# Side-chain replacements in a minibinder against a Romboutsia DUF1659 protein

The target is a DUF1659 domain-containing protein from Romboutsia.

Target sequence: MAVTVLNNPAGLRLKFDLGKDDLTGKTKVKSKTFSNVKYNASNEDVYEVASAIESLQEYPVLEVAKIDNTTLA

Starting binder sequence: MSESSRIFRAVMLDIISGIPEKKGPNVSDVKREASILVRRVDVDDENEVERFLRSLERLMLKYNRERRVLRILRNLSMIVKKVFLGQ

Backbone model:
Amino acid sequence: MAVTVLNNPAGLRLKFDLGKDDLTGKTKVKSKTFSNVKYNASNEDVYEVASAIESLQEYPVLEVAKIDNTTLA
Amino acid sequence: MSESSRIFRAVMLDIISGIPEKKGPNVSDVKREASILVRRVDVDDENEVERFLRSLERLMLKYNRERRVLRILRNLSMIVKKVFLGQ
């Protein structure tokens, strides 16, 4: 009995550094996930897209993550 | 409208909305023009995606002296190529 594998589109999650709260010293962060990344996209291509998104807004990116989505049946 | 086109619009409009207008003159106009183009694309038709990319190139000619606008347009073009065309 063979397992069927469906490779769904991946997500690209970016974590943004919104700066520190001067009173608490805590770093404010915001995460955002962009849909429709090809499941077999290379790490280099994913990182290049993340870098383009970073350059289109003002907050530094703290983390770049590819979120894979696999369905097994 | 296809699910792929809905995703394309959601992704691209969200990215465009986040561009700070203080980056330079004409950024507000470019955001508006790019958003109009995004809303018209059927991403299931590769010819329409290529037409969108050519429209971005025409905007680069229109704003050819605006370095920050050119960088915005180049980054939008690269995102579309990498995510939606697989290039």

All structures and effects on binding described here were predicted by computation, and none was measured.

## The binder's loop after helix 1

The first design made the replacement I19Y in the starting binder, the initial baseline, where Ile19 rested against target Leu56. The bottom line was much poorer predicted binding. Tyr19 still met Leu56, and binder Ile15 now reached it too, but the binder lost its Lys22 salt bridge to Glu58, its Asn75 hydrogen bond to Ser55 and its Ile7 contact with Asn36. Such scattered losses suggested that the bulky ring had shifted the binder.

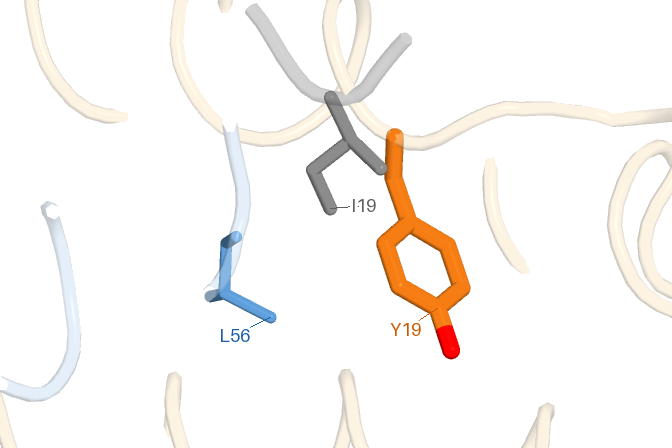
I19Y beside target Leu56, with the old side chain in gray, the new one in orange and target residues in blue. In every panel, a dashed line is a polar contact in that particular model; only those that persist from model to model count as bonds in the text.

I19V shortened the same Leu56-facing side chain. When modeled, it appeared to leave binding essentially unaffected. Val19 kept that contact, although binder Pro20 slipped off target Glu58. A compact, branched hydrocarbon seemed sufficient here, and the baseline kept Ile19.

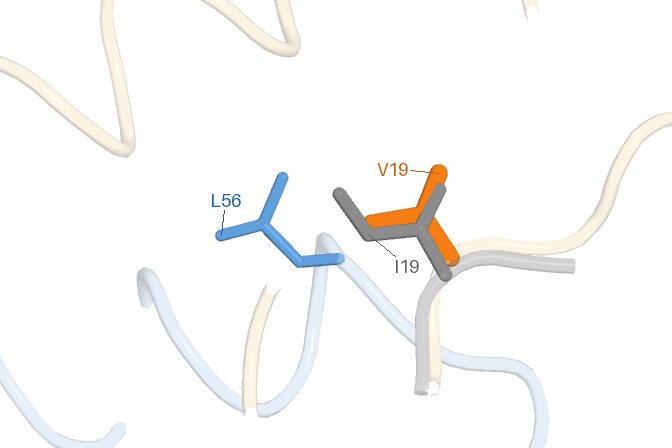
I19V beside target Leu56.

P20K replaced a proline that lay against target Gln57 and Glu58. It was a predicted loss for binding. Lys20 touched only Glu58 and formed no salt bridge with it. Proline restricts the backbone, so its ring may have both fitted this surface and held the loop in shape.

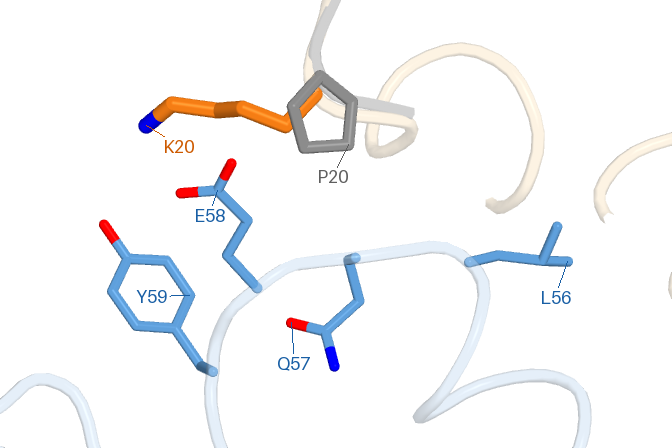
P20K with target Leu56, Gln57, Glu58 and Tyr59.

## Helix 4 of the binder

F84V removed an aromatic ring that leaned on target Asn36. The model flagged this design as probably looser than the baseline. Val84 only grazed Asn36 and Lys38, and binder Ile7 lost Asn36, although Ile15 gained Leu56. Valine was probably too short to cover the target's strand as the ring had.

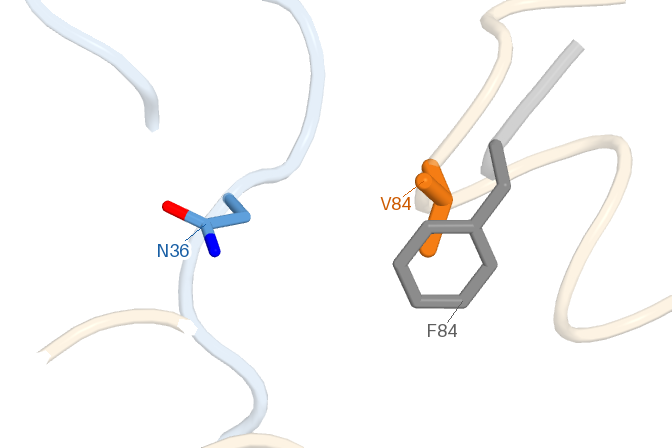
F84V beside target Asn36.

M78I changed a methionine lying across Glu48 and Ala52 of the target's helix. Once it was introduced, the predicted interaction strengthened. Ile78 kept both partners, binder Ile15 reached Leu56 and Val83 reached Asn36, while the hydrogen bond from Asn75 to target Ser55 disappeared. The shorter, less flexible side chain may have let the binder settle more snugly. This design became the baseline.

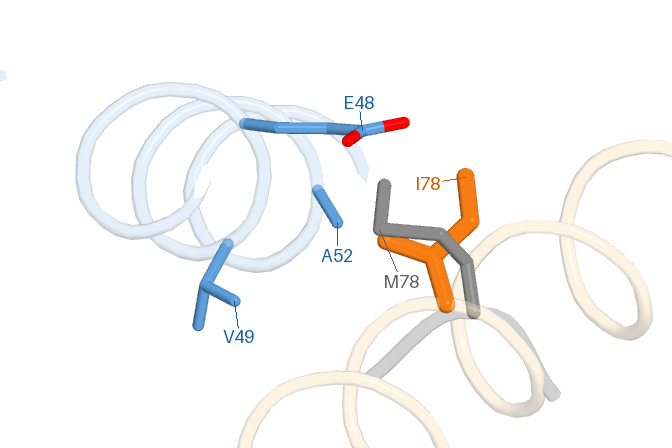
M78I with target Glu48, Val49 and Ala52.

## Helix 3, the loop and helix 1 of the binder

V49A trimmed the binder's own Val49, in helix 3, which had no lasting contact with the target. The predicted change in binding was negligible. Ala49 also stayed clear of the target, and binder Val83 let go of Asn36. A position off the interface apparently had little influence, and the replacement was not kept.

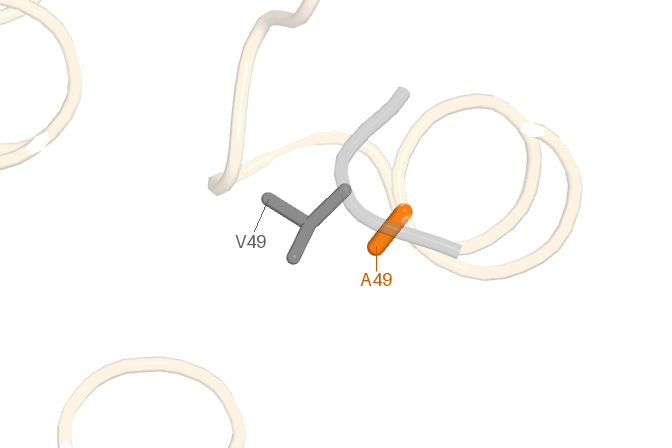
V49A in the binder, with no target residue near enough to be drawn.

K22N replaced the loop lysine that formed a salt bridge with target Glu58. On balance, predicted binding was about the same. Asn22 had no regular partner on the target, so the bridge had evidently contributed little, as is common for charge pairs exposed to water. The baseline retained Lys22.

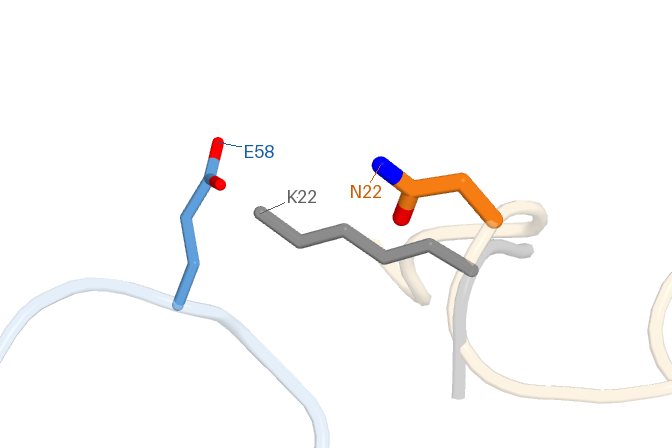
K22N near target Glu58.

I7L altered a helix 1 residue that only brushed target Ser35 and Asn36. In the model, it appeared to make little difference to binding. Leu7 sat more firmly against both residues, but binder Val83 lost Asn36, so the changes may have cancelled. Ile7 stayed.

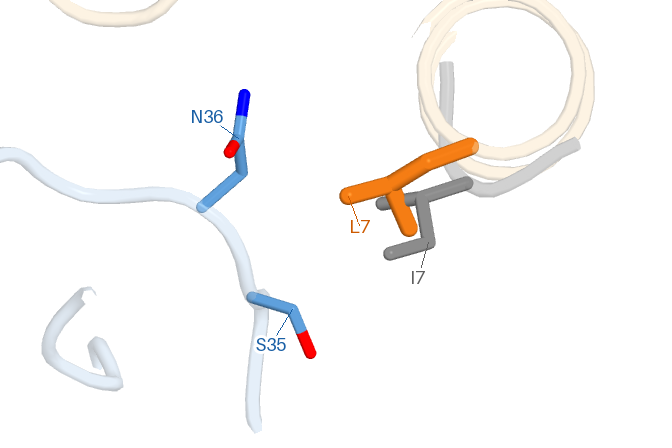
I7L with target Ser35 and Asn36.

## Around target Ser55 and Leu56

I72N put a polar amide in place of a helix 4 isoleucine that touched target Leu56. This was a predicted gain for binding. Asn72 still lay against Leu56 and no new hydrogen bond to the target appeared, so the contacts did not explain the gain. I72N joined M78I in the baseline.

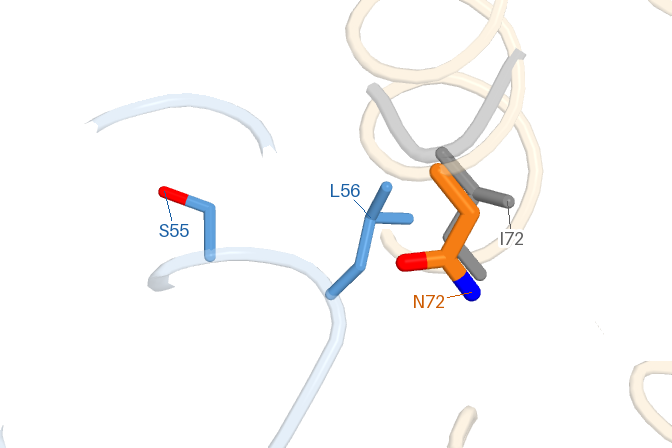
I72N with target Ser55 and Leu56.

K23H changed a loop lysine that had hydrogen-bonded to the backbone of target Ser55 in the starting binder but by now had no consistent contact. The design came out as probably indistinguishable from the baseline. His23 skimmed Ser55, and binder Ile78 lost Ala52. The imidazole seemed too peripheral to help and was not adopted.

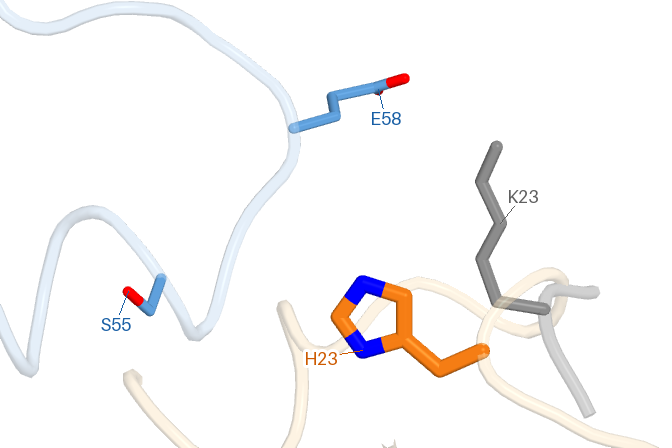
K23H with target Ser55 and Glu58.

N75M replaced an asparagine nestled against target Ala52 and Leu56. With methionine in place, the predicted interaction weakened sharply. The binder could no longer be placed on the target with confidence, so no new contacts could be assigned. Although Asn75 faced hydrophobic residues, the site may have lacked room for a longer side chain, or needed the polar amide.

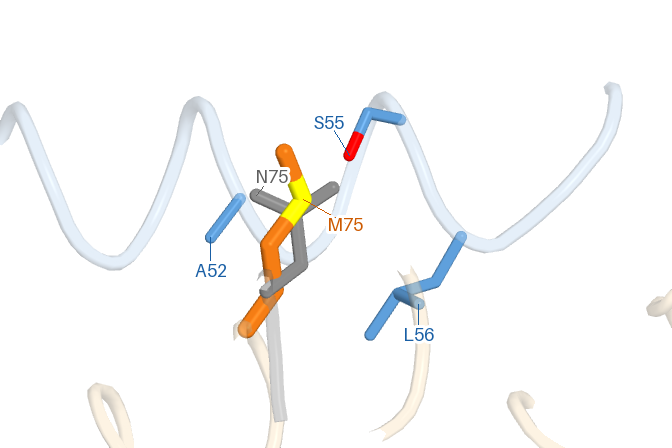
N75M with target Ala52, Ser55 and Leu56.

R71T shortened a helix 4 arginine that made only glancing contact with target Ser55. The computed effect on binding was close to none. Thr71 was just as marginal, and binder Asn75 regained its hydrogen bond to Ser55. That bond had vanished during the M78I gain and now returned without benefit, suggesting that it mattered little. The baseline was unchanged.

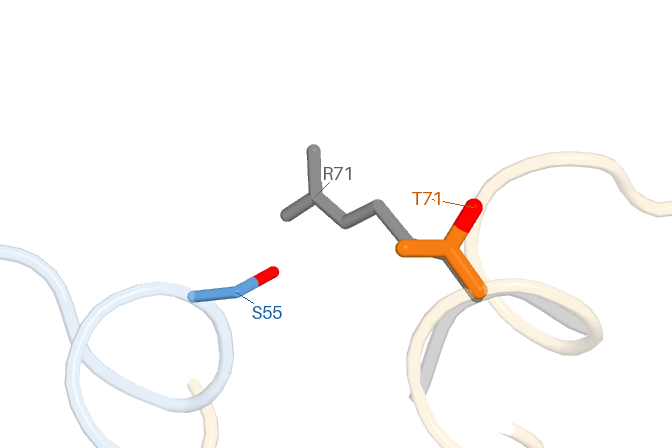
R71T beside target Ser55.

## Where helix 4 meets the target's strand

F84T exchanged the ring on target Asn36 for a small polar side chain. The upshot was poorer predicted binding. Thr84 made no sustained contact, and binder Val83 lost Asn36. New contacts from binder Val11 to Phe34 and from Ile79 to target Val49 did not compensate. Since valine had also fared worse, the common problem was probably the loss of the broad ring, whatever the polarity of its substitute.

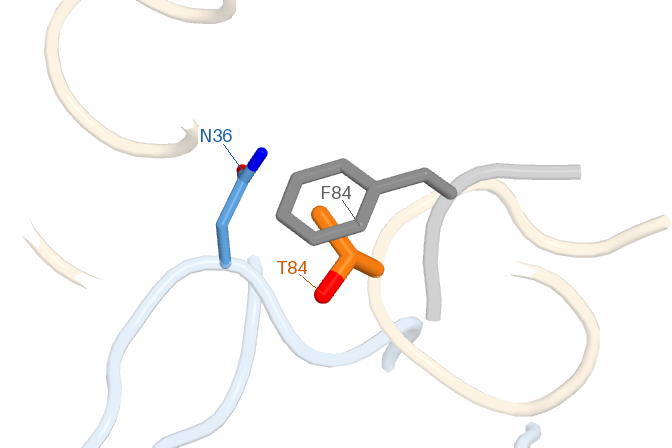
F84T beside target Asn36.

V83A reduced a valine that touched target Asn36 and Val49. As modeled, it appeared to enhance binding. Ala83 sat against target Val37 and Val49, and its backbone formed a hydrogen bond with the backbone of Lys38. Binder Ile7 gained Ser35, Ile79 gained target Val49, and Lys82 traded its contact with that valine for closer contact with Glu48. Removing bulk probably let the two backbones approach. V83A was carried into the baseline.

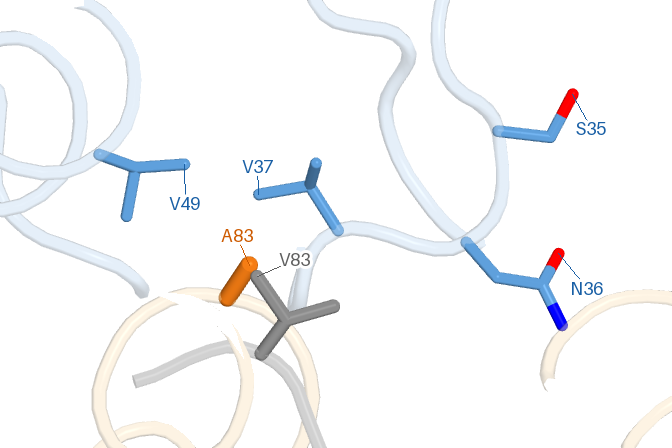
V83A with target Ser35, Asn36, Val37 and Val49.

L85W enlarged a leucine at the fringe of target Lys38. It was a computed loss for binding. Trp85 engaged Lys38 no more closely and found no other partner. The large ring brought no extra contact, but the contacts alone did not show why the design did worse.

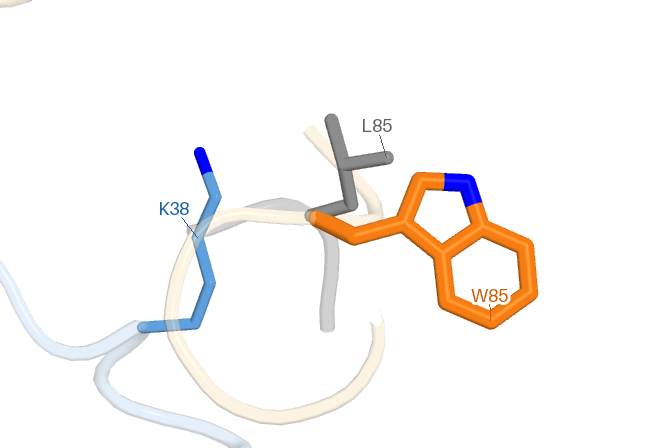
L85W beside target Lys38.

A83P replaced the alanine that touched target Val37 and Val49 and hydrogen-bonded to the Lys38 backbone. The prediction marked it as probably far looser than the baseline. Pro83 preserved all of those contacts. Binder Lys82 moved from Glu48 back toward target Val49 and Phe84 gained Val37, while Ile15 lost Leu56. Proline has no backbone NH and may have strained helix 4. As with valine, its extra bulk may also have suited this close approach less well than alanine's methyl group.

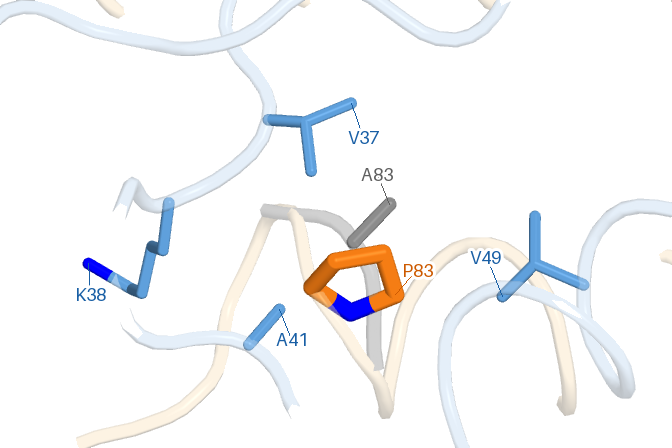
A83P with target Val37, Lys38, Ala41 and Val49.

## The resulting interface

The best design combined M78I, I72N and V83A. Its predicted binding was far better than that of the starting binder, and its interface was modeled with confidence.

Final binder sequence: MSESSRIFRAVMLDIISGIPEKKGPNVSDVKREASILVRRVDVDDENEVERFLRSLERLMLKYNRERRVLRNLRNLSIIVKKAFLGQ

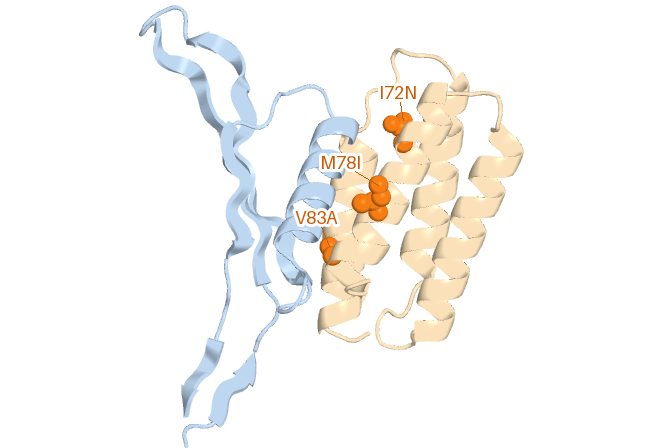
The whole final complex, with the target in pale blue, the binder in pale orange and the side chains that differ from the start as orange spheres.

The predictions favored a close fit along the target's helix. Binder Ile15, Ile19, Asn72, Asn75 and Leu76 surrounded target Leu56, while Ile78 and Ile79 together covered Glu48, Val49, Ala52 and Ile53. Binder Lys82 paired with Asp45 and Glu48. Along the target's strands, binder Val11 and Ile15 met Phe34, Asp14 formed a salt bridge with Lys32, and Ile7 lay on Ser35 and Asn36. Positions 11, 14, 15, 76, 79 and 82 were never varied, so their roles were inferred from contacts alone.

Among the side chains tried, the models preferred a compact aliphatic at binder position 19, proline at 20, asparagine at 72 and 75, and isoleucine at 78. They favored a small alanine at 83, where the backbones met, and phenylalanine at 84 to cover target Asn36. Positions 7, 22, 23, 49 and 71 tolerated the replacements tested. The predictions argued against large aromatics at 19 or 85, lysine at 20, methionine at 75, proline at 83 and small side chains at 84.